# Tuning a minibinder against an M20 peptidase

The target is an M20 peptidase from an unclassified member of candidate division NC10, and the sequence used here may be just one domain of it.

Target sequence: MSRESYMTLLRTADPRIAELLDQGFEFVTNAFRSGQAPRGVPARDCDQMAARLRREGWEVELAPAYDERGKALPQMASLWRRPSA

Starting design, a 66-residue helical minibinder: SAKMLGEYVFAYAIGDPDQAIALLKMLKKEAKNPEEFKKILRKLRKFLKDSPNKEVLEAIEKMLKE

The two are predicted to dock like this:
Amino acid sequence: MSRESYMTLLRTADPRIAELLDQGFEFVTNAFRSGQAPRGVPARDCDQMAARLRREGWEVELAPAYDERGKALPQMASLWRRPSA
Amino acid sequence: SAKMLGEYVFAYAIGDPDQAIALLKMLKKEAKNPEEFKKILRKLRKFLKDSPNKEVLEAIEKMLKE
């Protein structure tokens, strides 16, 4: 699945993501929500990643995460960024 | 479960290939047997073949040869 196809899927699956795309946000990654990573996986969670991006000068929003078929992944969030004004 | 870990590999593969590869290693450990693991790998390969992050696809191909 290409990045473009995935963005089309996400826009269709979630009206918040559609709104973020219309506002000029770009997809960064999906990441586990705090405390949701499986045991033994060294992972920076979505809140830590958002904080790092904000320190770097990005405007950051979180939205629900979805798999390749548009099924919700409740243990994850998607991270979206755009340049600050 | 191995099925859920496969979903997480996909979720990370587009934006964080190092994390996706870490999850692939856990998937190998969590799978009941090599056949289940390879079945999930073939599914991931199909979904990721057009992905811009070739690192995850390369790791999958290597693991399928093992």
């Amino acid at each position: 699945m290409s990045r473009e196809s995935y963005m089309t899927l996400l826009r269709t699956a979630d009206p918040r993501i559609a709104e973020l795309l219309d506002q000029g946000f770009e997809f960064v990654t999906n990441a586990f929500r705090s405390g949701q990573a499986p045991r033994g996986v060294p992972a920076r969670d979505c809140d830590q990643m958002a904080a790092r991006l904000r320190r770097e000068g990005w405007e950051v929003e979180l939205a629900p995460a979805y798999d390749e078929r548009g099924k919700a992944l409740p243990q994850m969030a998607s991270l979206w960024r755009r340049p600050s004004a | 479960s191995a099925k859920m870990l496969g979903e997480y590999v996909f979720a990370y593969a587009i934006g964080d290939p190092d994390q996706a590869i870490a999850l692939l290693k856990m998937l190998k450990k969590e799978a009941k047997n090599p056949e289940e693991f390879k079945k999930i790998l073939r599914k991931l390969r199909k979904f990721l073949k057009d992905s811009p992050n070739k690192e995850v696809l390369e790791a999958i191909e290597k693991m399928l040869k093992e």

The site includes the target's N-terminal stretch (M1 to Y6), strand residues such as F27, N30, F32 and M76, and loops around V41 and E68. Structures and outcomes alike are computed rather than measured, with every effect resting on how a structure prediction rates the interface.

Each mutant is made from, and compared with, the working design, meaning the best so far. Mutations always refer to the binder.

## 1. Q19Y and F47Q

Problem: Q19, in helix 2, touches target A43. F47, in helix 3, rests on target E68 and shares a backbone hydrogen bond with target M1. What do Q19Y and F47Q do together?

Solution: The prediction hardly moves, and the starting design stays. Y19 reaches target F32, V41, P42 and R44, while Q47 keeps the old contacts. Extra contacts need not mean a better interface.

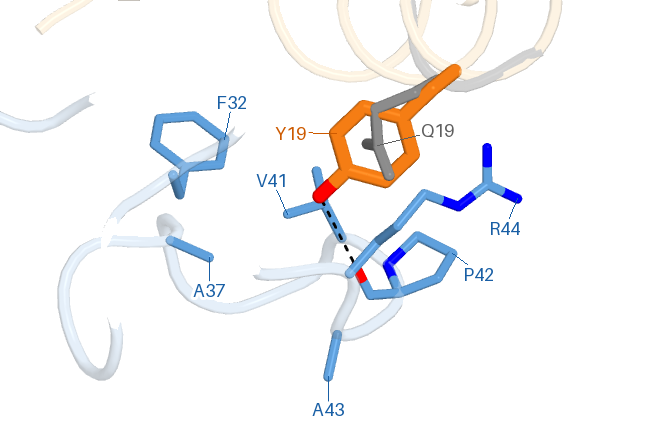
Q19Y near target F32, V41, P42 and R44, with the old side chain gray, the new one orange and target residues blue. These views use one predicted model apiece and draw its polar contacts as dashes; only those that persist from model to model count as bonds in the text.

## 2. Y12I and G15H

Problem: In helix 1, Y12 lies against target N30, A31, F32 and M76 and hydrogen-bonds to the F32 backbone. G15 grazes target V28 and T29. How does Y12I with G15H fare?

Solution: It brings a large predicted loss and is dropped. The binder cannot be placed reliably, so contacts offer no explanation.

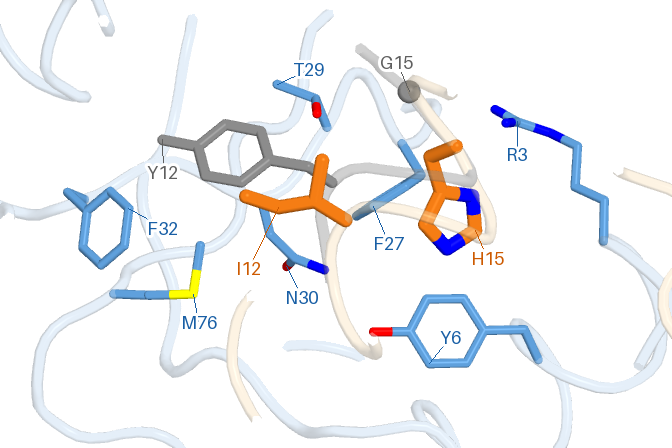
Y12I and G15H beside target F27, T29, N30, F32 and M76.

## 3. S51G

Problem: S51, in a binder loop, only brushes target M1. Does removing its side chain with S51G matter?

Solution: The mutation is predicted to be harmless, but offers no advantage and is not kept. G51 skims target M1 and S2, and the serine hydroxyl seems dispensable.

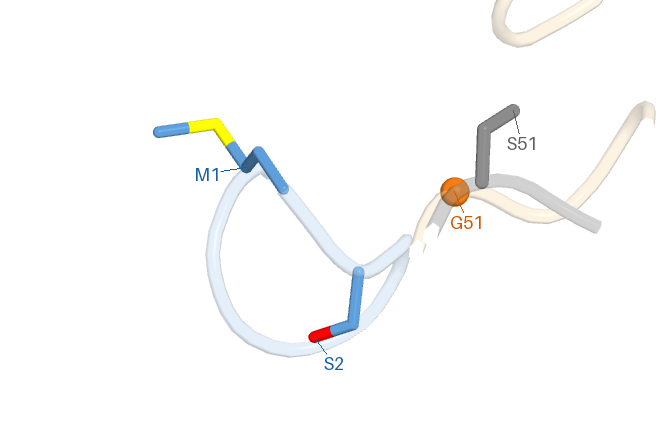
S51G next to target M1 and S2.

## 4. K43R

Problem: K43, in helix 3, sits near another positive charge, target R69. What does K43R change?

Solution: Essentially nothing in the prediction, so lysine stays. Arginine puts the same charge near R69, presumably leaving any repulsion intact.

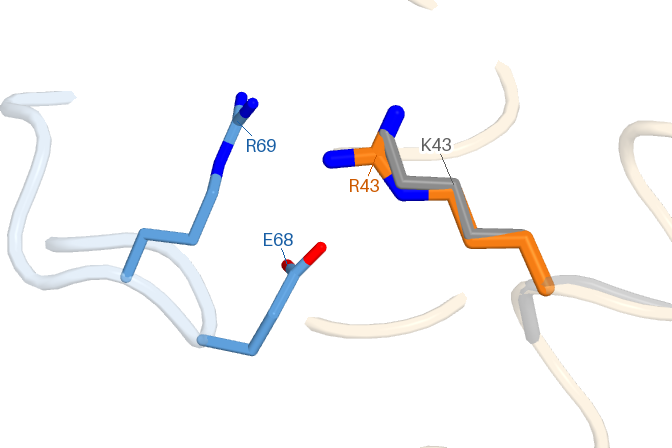
K43R near target E68 and R69.

## 5. F10Q and D16Q

Problem: F10, in helix 1, nestles against target Y6, D67 and E68. Binder loop residue D16 grazes target T29 and M49. What follows from F10Q and D16Q?

Solution: The modelled interface deteriorates, and the pair is rejected. Losing the aromatic ring may be responsible, but there is no dependable structure to inspect and neither mutation is isolated.

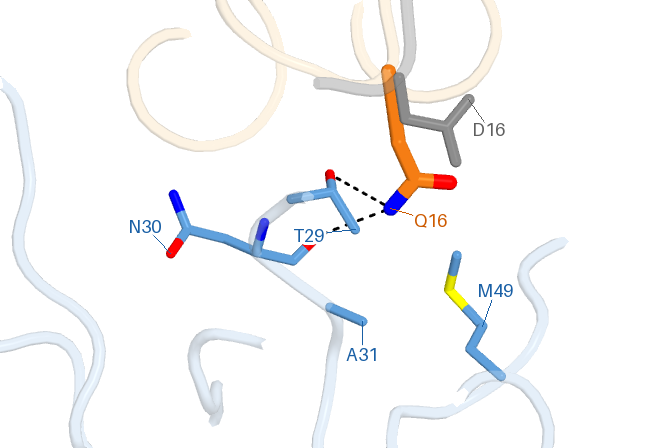
D16Q with target T29, N30, A31 and M49.

## 6. G15H and L23F

Problem: G15 lies just within reach of target V28 and T29, and L23, in helix 2, leans on target V41. What happens when G15H and L23F add rings?

Solution: The result is a predicted loss, so neither is kept. H15 meets target F27 and hydrogen-bonds to T29, while F23 adds target F32 and P38. However, binder F10 loses its packing against target Y6 and E68, suggesting that the added bulk shifts helix 1.

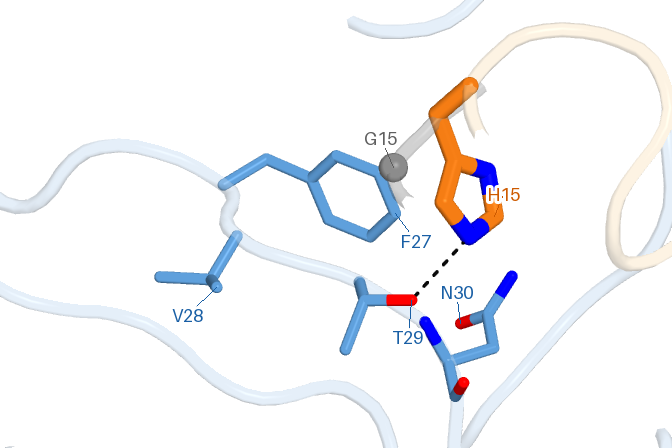
G15H alongside target F27, V28, T29 and N30.

## 7. F47V

Problem: F47 touches target E68, and its backbone bonds to that of target M1. How does the smaller, branched side chain of F47V compare?

Solution: The modelled interface improves, and this mutant becomes the working design. V47 keeps those interactions, while binder F10, M26 and P52 gain contacts with target M1, P38 and R3, respectively. Valine may let the target's N-terminus settle closer.

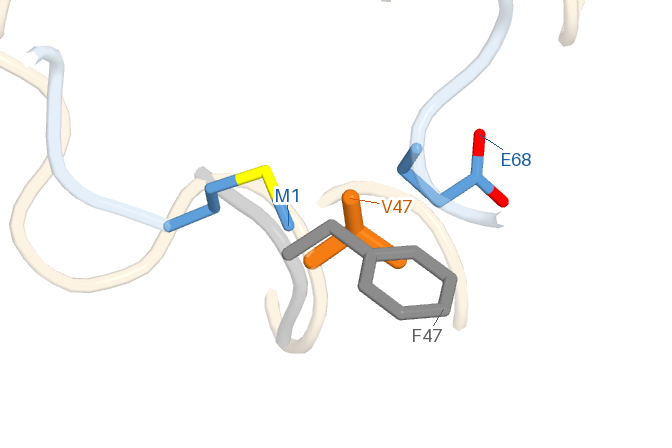
F47V beside target M1 and E68.

## 8. I14L and V47A

Problem: I14, in helix 1, sits against target Y6 and F27, and V47 contacts target M1 and E68. What is the effect of I14L plus V47A?

Solution: The pair is predicted to be neutral and is left behind. L14 keeps target Y6, loses F27 and gains a backbone hydrogen bond to R3. A47 retains the valine's contacts, which apparently need little side chain.

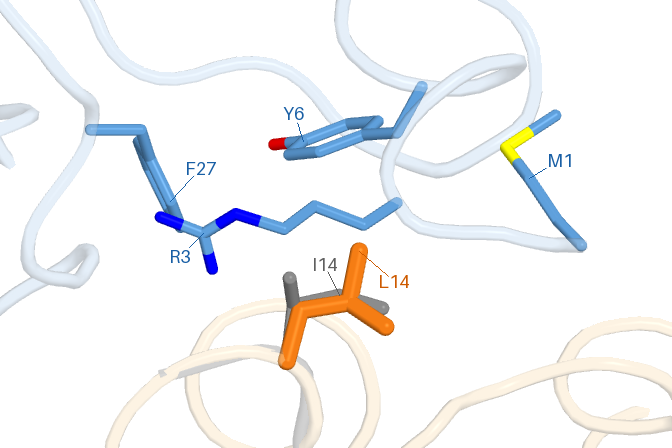
I14L among target M1, R3, Y6 and F27.

## 9. F10G

Problem: F10 now touches target M1, Y6, D67 and E68. What happens when F10G removes its side chain?

Solution: The modelled interface deteriorates sharply, so phenylalanine stays. G10 makes no lasting contact with the target. The ring probably supplies important packing, and glycine may also loosen the helix.

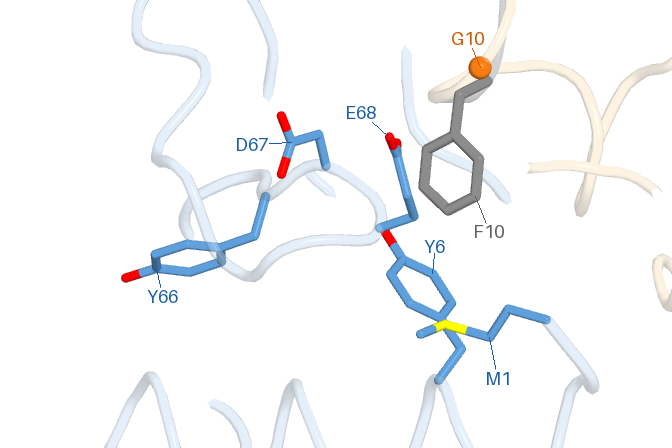
F10G with target M1, Y6, D67 and E68.

## 10. G15F

Problem: G15 lightly brushes target F27, V28 and T29. How does G15F, adding a large hydrophobic ring, fare?

Solution: It is predicted to be very harmful and is discarded. F15 contacts target R3, Y6, M7 and F27, but binder I14 loses target F27 and binder M26 loses target P38. As with histidine, bulk here seems to disturb the surrounding fit.

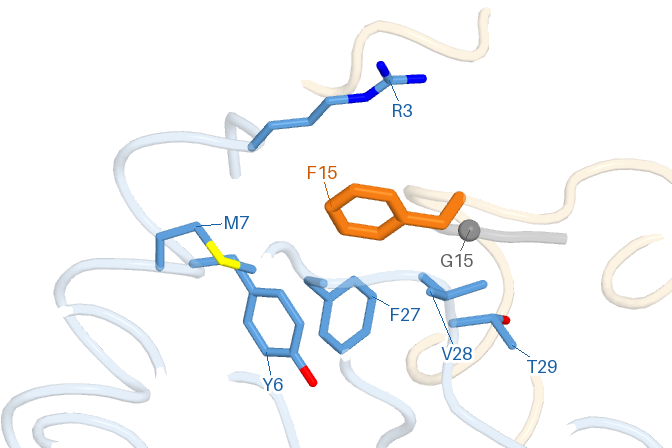
G15F near target R3, Y6, M7 and F27.

## 11. F10D and D50A

Problem: F10 lies against target M1, Y6, D67 and E68, while binder loop residue D50 skims target M1 and S2. What comes of F10D with D50A?

Solution: A large predicted loss rules them out. No trustworthy arrangement emerges. Aspartate beside the target's acidic D67 and E68 is a plausible cause, though D50A could contribute.

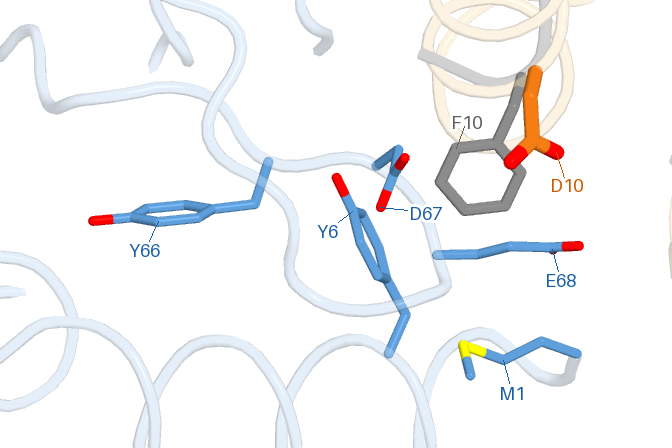
F10D beside target M1, Y6, D67 and E68.

## 12. Y12A

Problem: Y12 spreads across target N30, A31, F32 and M76, with a hydrogen bond to the F32 backbone. What does trimming it with Y12A do?

Solution: This is a predicted gain, and Y12A joins F47V in the working design. A12 only grazes target T29 and M76, but binder Q19 now reaches target F32 and V41, and binder Y8 packs against target Q75. The tyrosine may have been keeping its neighbours from fitting closely.

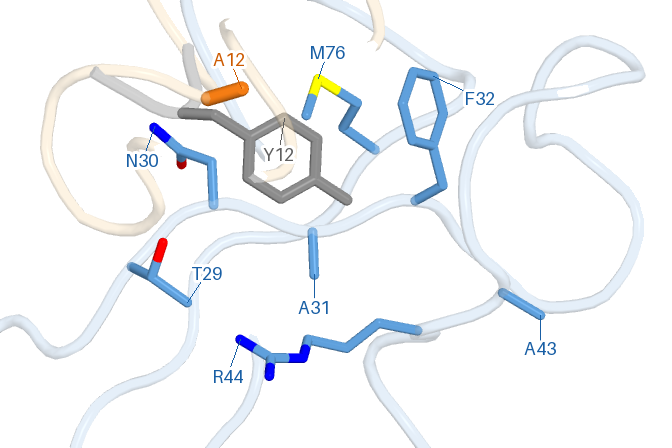
Y12A with target T29, N30, F32 and M76.

## 13. F10N

Problem: F10 still rests on target M1, Y6, D67 and E68. How does a small polar amide, F10N, compare?

Solution: The mutation is predicted to be strongly harmful and is rejected. N10 hydrogen-bonds to target E68, but the ring's packing disappears, and binder Q19 loses target F32 and V41. The new bond appears to be poor compensation.

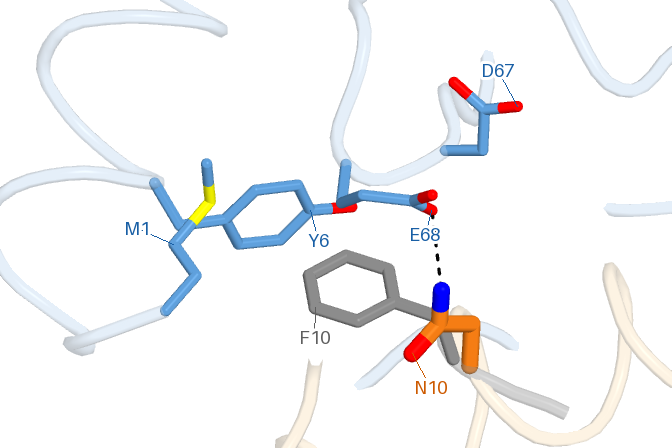
F10N near target M1, Y6, D67 and E68.

## 14. F10V

Problem: What if F10V offers the same target patch, M1, Y6, D67 and E68, a small hydrophobic side chain?

Solution: The modelled interface deteriorates, and F10 remains. Of that patch, V10 holds only E68. Valine probably lacks the reach to span it.

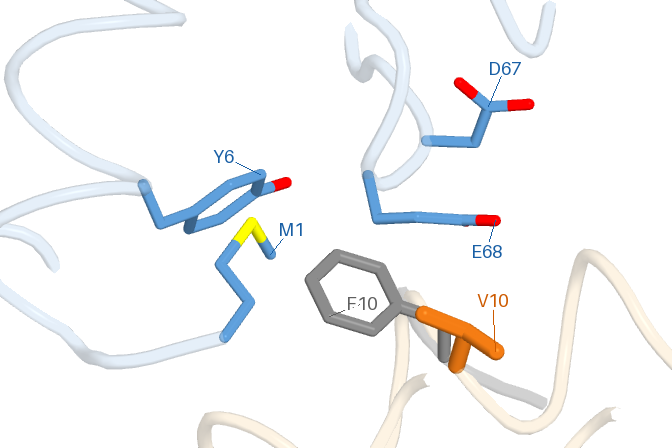
F10V alongside target M1, Y6, D67 and E68.

## 15. F10L and S51E

Problem: F10 bridges the target's N-terminal stretch and E68 loop, while S51 brushes target M1. What do F10L and S51E yield?

Solution: They give a large predicted loss and are dropped. L10 scarcely reaches target E68, and E51 stays marginal at target M1. The added charge may play a part, but the result fits a preference for a flat aromatic ring at position 10.

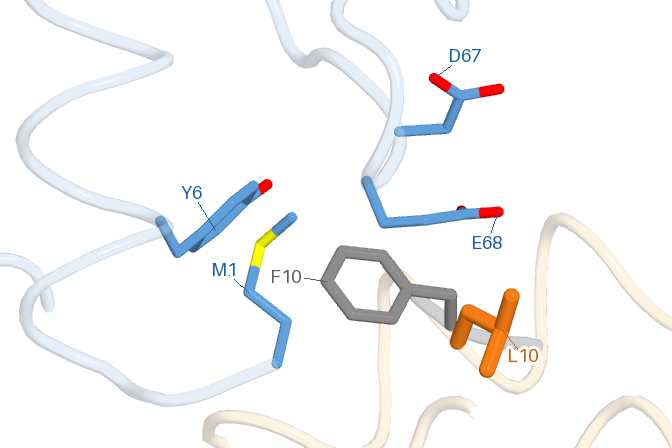
F10L among target M1, Y6, D67 and E68.

## 16. Y8N and L48Q

Problem: Y8, in helix 1, contacts target F32, L73, Q75 and M76 and hydrogen-bonds to Q75. L48, in helix 3, grazes target M1. How do Y8N and L48Q fare?

Solution: The pair is predicted to be harmful and is not kept. N8 preserves the hydrogen bond but loses packing against target L73 and Q75, and Q48 has no stable target contact. Either the lost ring or a disturbed binder core could be responsible.

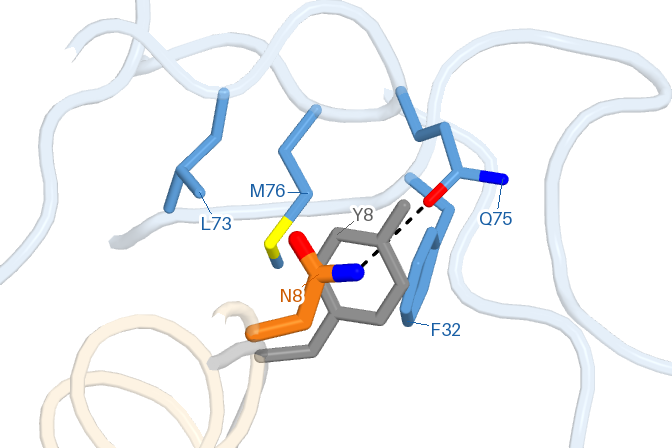
Y8N with target F32, L73, Q75 and M76.

## 17. L5F

Problem: L5, in helix 1, leans on target P38. Does enlarging it with L5F make a difference?

Solution: The modelled interface holds steady, so leucine stays. F5 touches the same proline, suggesting that either hydrophobic side chain serves.

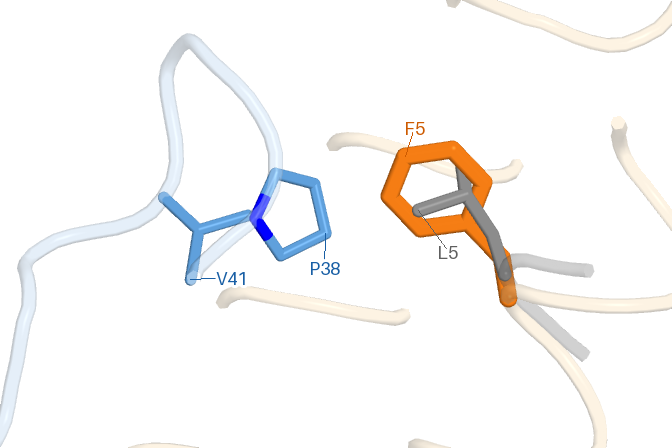
L5F beside target P38 and V41.

## 18. M26Q and S51G

Problem: M26, in helix 2, lies on target G40 and V41, and S51 skims target M1. What happens with M26Q and S51G together?

Solution: The combination is predicted to be helpful, and both enter the working design. Q26 keeps the methionine's contacts, and G51 brushes target M1 and S2. Binder I14 gains target R3, while binder Q19 trades target V41 for A43. These small shifts do not clearly explain the gain. S51G alone is neutral in the starting design, which hints at M26Q or a joint effect.

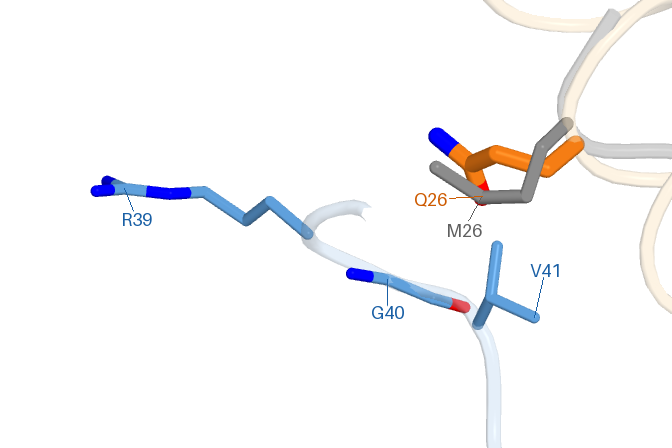
M26Q near target R39, G40 and V41.

## What this target wants

The best design overall carries Y12A, M26Q, F47V and S51G. It shows a large predicted gain over the start, with a confidently modelled interface.

Final sequence: SAKMLGEYVFAAAIGDPDQAIALLKQLKKEAKNPEEFKKILRKLRKVLKDGPNKEVLEAIEKMLKE

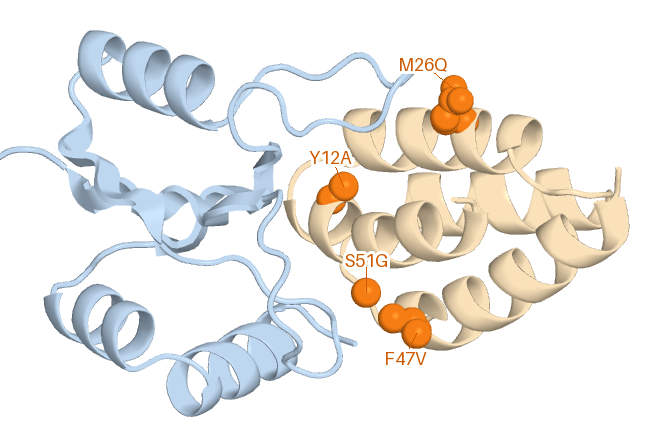
The final complex, with the target pale blue, the binder pale orange and side chains that differ from the start as orange spheres.

Helix 1 carries much of the interface. Above all, the predictions favor phenylalanine at binder position 10, spanning target M1, Y6, D67 and E68. Every mutant that replaces it fares worse. They also support keeping aromatic Y8 against target F32, L73, Q75 and M76, although that evidence comes from a double mutant. On the same helix, hydrophobic I14 covers target Y6 and F27, small A11 sits against target N30, and acidic E7 forms a salt bridge with target K71. Those last two positions are untested.

Helix 2 meets the target's V41 loop through Q19, A22, L23 and Q26. In helix 3, position 47 bonds to target M1 through its backbone, and compact valine is favored over phenylalanine.

The predictions also favor leaving room, with alanine at binder position 12 and glycine at 15. They argue against bulk at 15 and against smaller or polar side chains at 10, even when the substitute makes new contacts of its own.